The site on this chorismate mutase, from an unclassified Candidatus Bathyarchaeota, poses a problem of mixed chemistry. It is a largely helical surface where a few apolar side chains lie among many glutamates, lysines and arginines. A binder has to cover greasy carbon while leaving the neighbouring charges either paired or in water.

The target sequence is: MSEKINELRQKIDEIDEKILLLLKERFEIVKEIGREKHKHGMPLRDLERENEKYKQIMEKALKLKLDPKAVKEVYQKIINMSVRVQKSAPRCKF

The starting design is an 89-residue minibinder that meets the site mainly through two helices: SLENLSRAERRRIRRKLMRIVRESLQEDQEELRELIREYREARRRLARSGSEEDRERVEELQEDIEDVQHQYRNDMNLLRQLMKEDAAD

Modelled complex:
């Protein structure tokens, strides 16, 4: 009876691993962007760019039939984590 | 993005996003008030204890406050952008 559920849970575990790997890759790119911004004297946060990203993410969520508010909230956490990673970069933890 | 949709459909989606962002602004304000209250209490506790645990709590709350302040600023600017686009369309 629960064999099907166990199979689906394993598929979710595999997807979760992929999500974590993509988040890691995203953070590495964000760190590189932060280094470029520092080199050119640019601010780390750009409200106009963040606003456009949130708009795009909510629009893509609607297209994928996902809840745009929930997806916005997930991306708020991802972006906040990204800013923290950029602030840490000068310490050369990597 | 929305270029393949009719004007009416684009307006409908935009107004849905505006409603979502207005709700988010209200939630941001409430969360910020709660975090500031917790931050003030955590600071008083740290002043009494000097402990590493209390220091870490204060730092966590400080980061949370900065996140919510920025979210509020983003939501405010996004709402203004959507309202401007709505008036032009």
């Amino acid at each position: 009876m629960s064999e099907k559920i166990n199979e689906l849970r394993q598929k979710i575990d595999e997807i979760d691993e992929k999500i974590l790997l993509l988040l890691k890759e995203r953070f590495e790119i964000v760190k590189e962007i932060g280094r470029e911004k520092h080199k050119h004297g640019m601010p780390l946060r750009d409200l106009e760019r963040e606003n456009e990203k949130y708009k795009q993410i909510m629009e893509k969520a609607l297209k994928l039939k996902l809840d745009p508010k929930a997806v916005k909230e997930v991306y708020q956490k991802i972006i906040n984590m990204s800013v923290r990673v950029q602030k840490s970069a000068p310490r050369c933890k990597f | 993005s929305l270029e393949n949709l009719s004007r009416a459909e684009r307006r409908r989606i935009r107004r849905k996003l505006m409603r979502i962002v207005r709700e988010s602004l209200q939630e941001d304000q409430e969360e910020l008030r709660e975090l500031i209250r917790e931050y003030r209490e955590a600071r008083r506790r740290l002043a009494r204890s000097g402990s590493e645990e209390d220091r870490e709590r204060v730092e966590e709350l400080q980061e949370d406050i900065e996140d919510v302040q920025h979210q509020y600023r983003n939501d405010m600017n996004l709402l203004r952008q959507l309202m401007k686009e709505d008036a032009a369309d």

All the structures and outcomes here are computed, by predicting each complex and evaluating its interface, and none is measured. Each variant is made from and compared with the template, meaning the best design so far.

The first variant, H70→D in binder helix 2, ranks worse than the starting design. The histidine hydrogen-bonds to target R45 and E50 and rests against both, as well as target L47. The aspartate version cannot be placed on the target with confidence, so its contacts are unknown, but a carboxylate beside target E50 would plausibly be repelled.

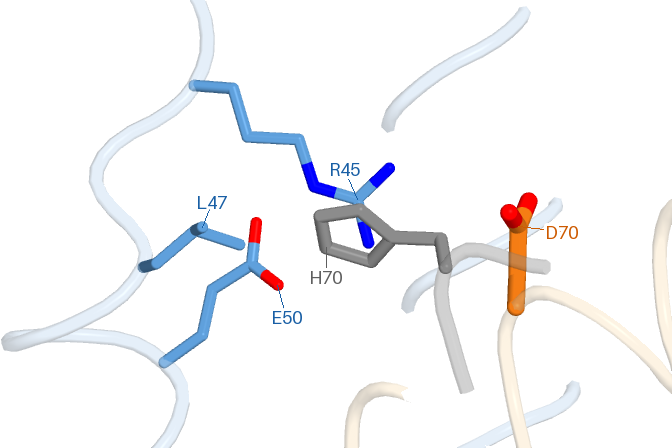
Binder H70→D is shown with the old side chain in gray, the new one in orange, and target R45, L47 and E50 in blue. Dashes in these pictures mark polar contacts in a single prediction; the discussion ignores those that don't recur across predictions.

D64→E + D67→G, also in helix 2, gives a poorer predicted binder. Both aspartates form salt bridges with target R84, and binder D67 also lies against target N80. Again no reliable pose emerges. Glycine removes a charge partner and tends to destabilize helices, which makes it the likelier culprit, although the two mutations are not separated.

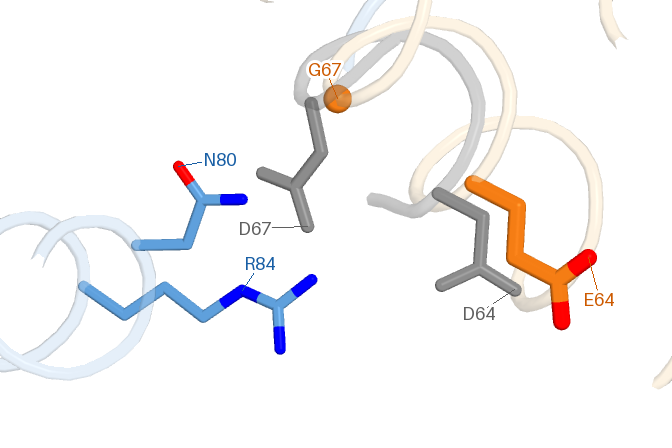
Binder D64→E and D67→G appear with target N80 and R84.

L17→F + Q71→N ranks better, and both mutations enter the template. In helix 1, the leucine touches only target M58, whereas the phenylalanine spreads over target M58, E59 and L62. In helix 2, the shorter amide keeps the hydrogen bond to target N80 and gives up contact with target Q76. Binder L78 also picks up target N51. A broader ring over an apolar patch is an attractive explanation, but the credit belongs to the pair.

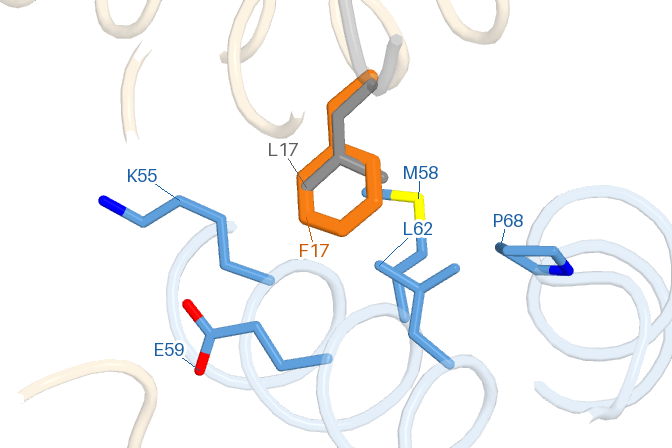
Binder L17→F is seen among target K55, M58, E59, L62 and P68.

N77→Y + L78→M, at adjacent positions in helix 2, makes a better predicted binder and is carried forward. The asparagine only grazes target L47 and N51, while the tyrosine lies against both and adds target E48. The methionine exchanges the leucine's partners, target N51 and K55, for target Y54 and K72, and binder I20 gains target M58. The ring probably covers more surface while the flexible methionine adapts beside it, though their shares cannot be told apart.

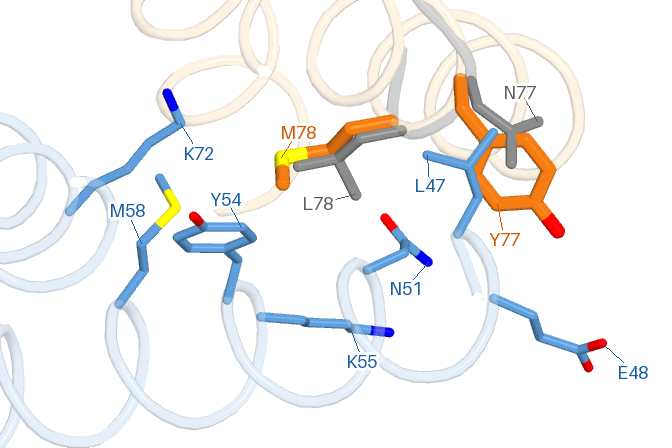
Binder N77→Y and L78→M are drawn with target L47, E48, N51, Y54, K55 and K72.

With H70→N, the ranking is essentially unchanged, and the template keeps its histidine. The asparagine still touches target R45 but makes neither hydrogen bond to target R45 or E50. Meanwhile binder M78 shifts from target K72 to M58. Those hydrogen bonds thus seem dispensable, which suggests that the earlier aspartate suffers mainly from its charge.

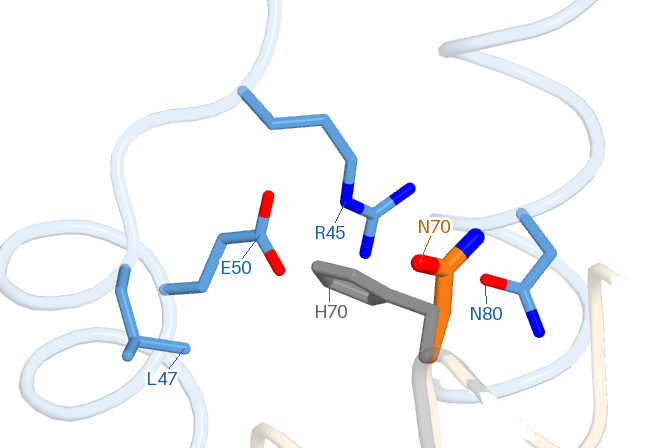
Binder H70→N is shown beside target R45, L47, E50 and N80.

I13→V + D75→Y ranks far worse. The valine in helix 1 preserves the isoleucine's contact with target L62. In helix 2, the aspartate's salt bridge to target K72 gives way to a tyrosine that touches and hydrogen-bonds to target K72 and Q76. Binder I20 gains target K72, but binder M78 loses it, and binder N71 loses its hydrogen bond to target N80. The neutral ring may be a poor substitute for a charge partner, even though it reaches more of the target.

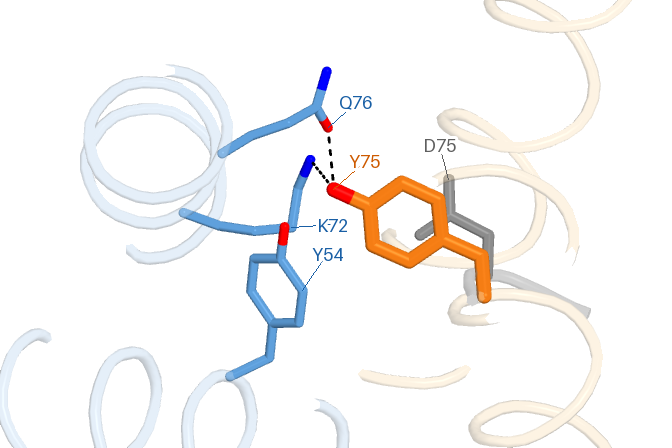
Binder D75→Y appears with target Y54, K72 and Q76.

The helix 2 pair R73→M + Y77→R is a poorer predicted binder. The methionine settles against target L47, which the original arginine hardly reaches. At binder position 77, arginine keeps target L47 and N51 but lets go of E48, with no salt bridge despite the opposite charges. Binder N74 loses target L47 and binder M78 loses target K72, while binder I20 gains target P68. Removing the flat ring may loosen this part of the interface.

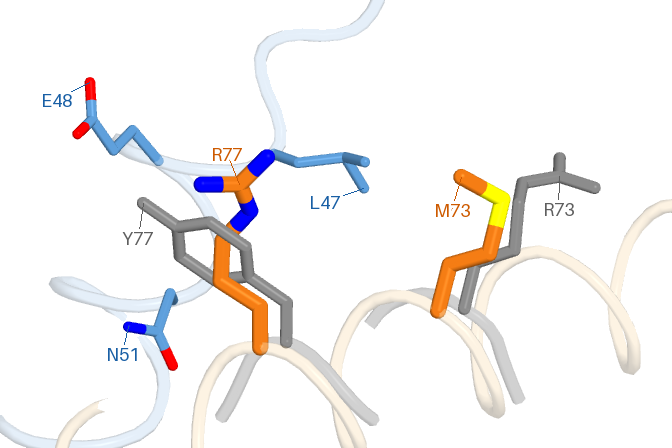
Binder R73→M and Y77→R are drawn with target L47, E48 and N51.

S24→F + M78→I ranks much worse. In the template, the helix 1 serine hydrogen-bonds to target K72, and the methionine lies against that lysine and target Y54. The variant's placement is too uncertain to assign contacts. A bulky ring and a stiff, β-branched side chain might both fit badly around the lysine, but that is conjecture.

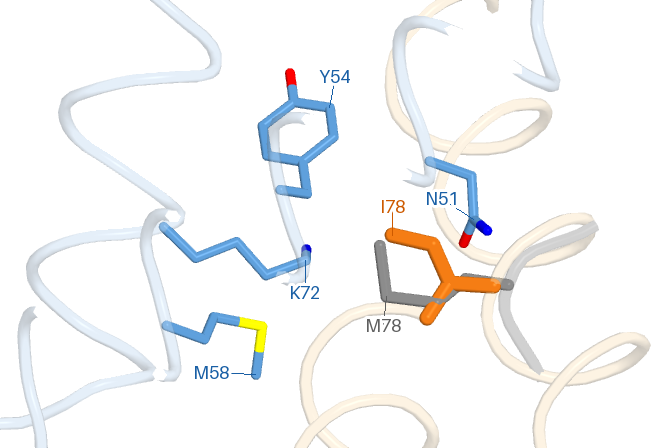
Binder M78→I, with the variant laid onto the template's pose, is shown near target N51, Y54, M58 and K72.

I20→K + R73→K yields a far poorer predicted binder. The helix 1 isoleucine contacts target M58 and K69. Its replacement leaves the methionine, touches target P68 and K69, and forms a salt bridge with the target's D67. Binder position 73 only brushes target L47 either way. Binder D75 gains a hydrogen bond to target Q76 and binder M78 reaches target M58, but the salt bridge from binder E23 to target K69 is reduced to simple contact. The new ion pair apparently fails to repay the disturbance.

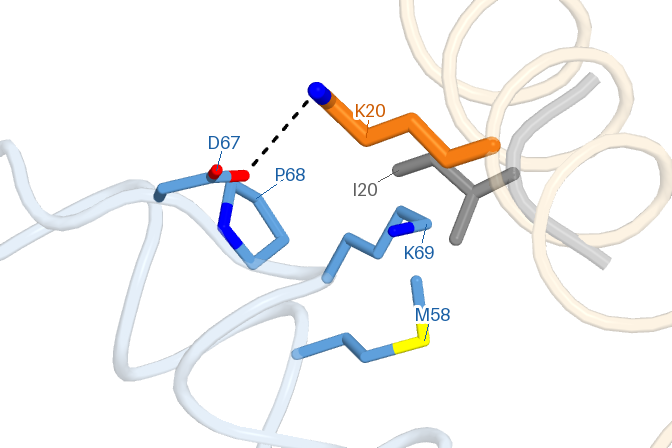
Binder I20→K is seen with target M58, D67, P68 and K69.

N71→V + M78→K also ranks far worse. The valine touches target Q76 but cannot supply the asparagine's hydrogen bond to target N80. The lysine keeps the methionine's contact with target Y54 and adds N51, yet brings its positive charge close to target K72. Repulsion and the missing hydrogen bond could each contribute.

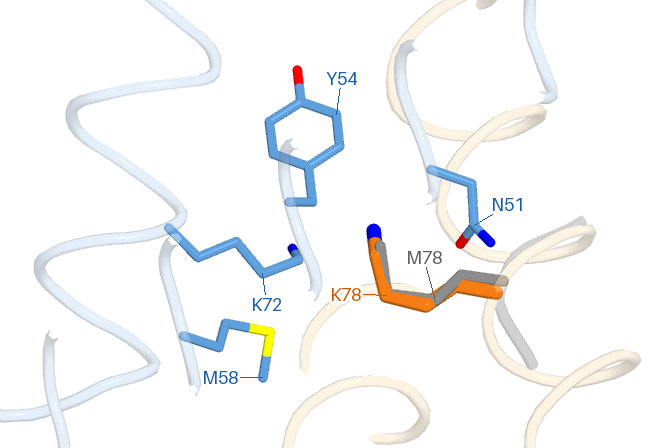
Binder M78→K is drawn among target N51, Y54, M58 and K72.

For F17→A + N71→D, the result is a much poorer predicted binder. The template's phenylalanine spans target M58, E59, L62 and P68, whereas alanine scarcely reaches the methionine. Binder I20 also slips from target M58 to P68, and binder M78 gains target N51. The aspartate retains the hydrogen bond to target N80 and adds contact with Q76. Uncovering the apolar patch looks like the main cost, although the added charge may matter too.

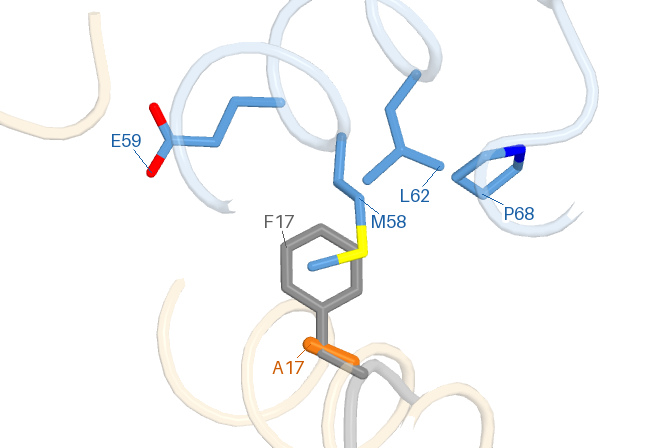
Binder F17→A appears with target M58, E59, L62 and P68.

F17→I + Y77→L, which replaces two aromatics with aliphatics, ranks far worse. The isoleucine holds target M58 and L62 but loses E59 and P68, and the leucine holds target L47 but loses E48 and N51. Binder I13 comes away from target L62, binder I20 moves from target M58 to P68, and binder M78 moves from target K72 to M58. Hydrophobicity alone seems insufficient, with a ring's breadth needed at one or both positions.

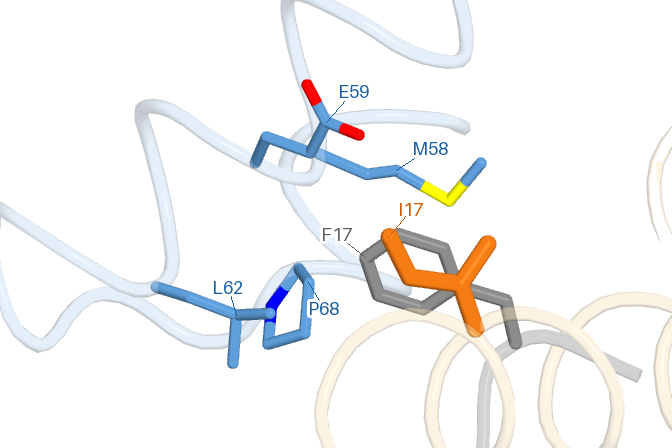
Binder F17→I is shown against target M58, E59, L62 and P68.

N74→M ranks better and becomes the template. The asparagine in helix 2 touches target L47 and Y54. Methionine keeps both and extends to target E50 and N51, and farther along, binder E63 gains a backbone hydrogen bond with target R84. Here the credit goes to a single mutation. Its longer, apolar side chain probably fills the space between the target's leucine and tyrosine better than a short amide can.

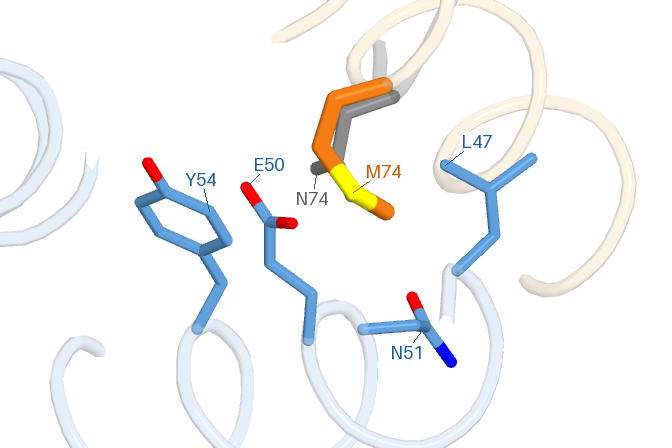
Binder N74→M is seen among target L47, E50, N51 and Y54.

S1→E + I20→Y is a poorer predicted binder than this template. The glutamate, in the N-terminal loop, makes a contact with target K63 that the serine only approaches. The tyrosine keeps the isoleucine's contacts with target P68 and K69 but drops M58. Binder F17 also loses target L62, and binder E23 loses its salt bridge to target K69, hinting that the larger ring displaces its neighbours.

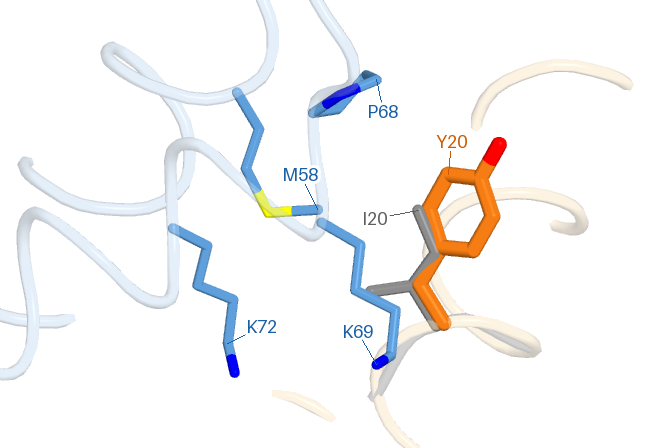
Binder I20→Y is drawn with target M58, P68, K69 and K72.

I13→M + D75→Y ranks far worse. The methionine adds target E59 to the existing contact with target L62. The tyrosine again trades the salt bridge to target K72 for hydrogen bonds to target K72 and Q76. Binder D64 gains a salt bridge to target R84 as binder E63 loses its backbone hydrogen bond there. Among other shifts, binder F17 leaves target P68 and binder I20 leaves target M58. Two large drops sharing D75→Y point to the lost charge pair, though binder position 13 changes in both.

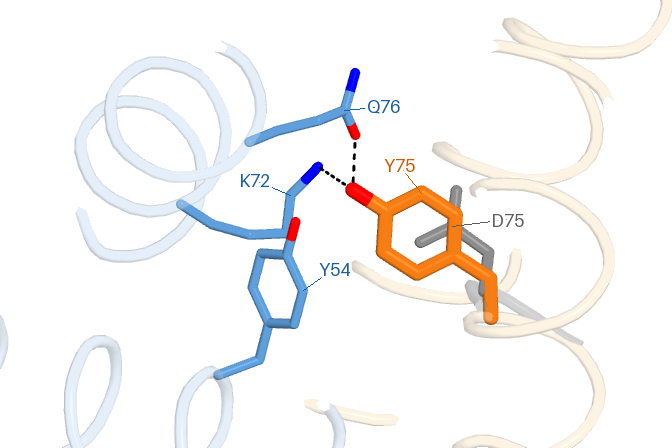
Binder D75→Y is shown beside target Y54, K72 and Q76.

I20→Y + R73→K ranks worse. This time the tyrosine retains the isoleucine's partners, target M58, P68 and K69, and the lysine reaches target L47 where the arginine has no stable contact. Those contacts do not explain the drop. However, the salt bridge from binder E23 to target K69 disappears, as it does in every variant that replaces binder I20, so the cost may be indirect.

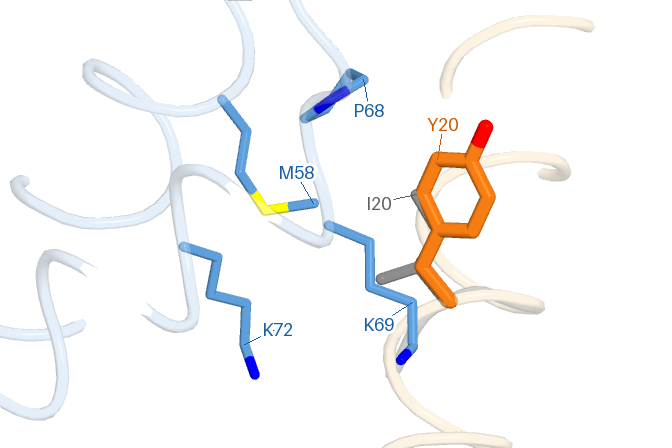
Binder I20→Y appears among target M58, P68, K69 and K72.

The best design overall carries L17→F + Q71→N + N74→M + Y77 and M78 from the N77→Y + L78→M pair. It ranks far better than the start, and its interface is predicted with confidence.

Its sequence is: SLENLSRAERRRIRRKFMRIVRESLQEDQEELRELIREYREARRRLARSGSEEDRERVEELQEDIEDVQHNYRMDMYMLRQLMKEDAAD

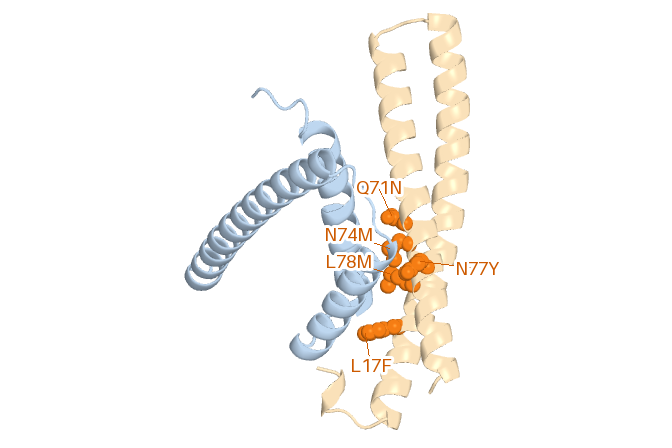
The whole final complex is shown with the target in pale blue, the binder in pale orange, and the side chains that differ from the start as orange spheres.

Against this target, the predictions favor broad coverage of two apolar patches. Over target M58, L62 and P68, they favor an aromatic ring at binder position 17, flanked by isoleucines at 13 and 20. Around target L47, N51 and Y54, they favor flexible methionines at binder positions 74 and 78 and a tyrosine at 77. Among the gains, only that of binder M74 is established on its own.

Around these patches, the favored design pairs acids with the target's bases: binder D75 with target K72, binder E23 and E27 with target K69, binder D67 with target R84, and binder E85 with target K55. Small polar side chains supply hydrogen bonds, from binder S24 to target K72 and from binder N71 to target N80, while binder position 70 accepts histidine or asparagine. The predictions argue against shrinking the aromatics, putting bulk or charge at binder position 20, placing like charges beside target E50 or K72, and giving up an existing salt bridge for extra contact.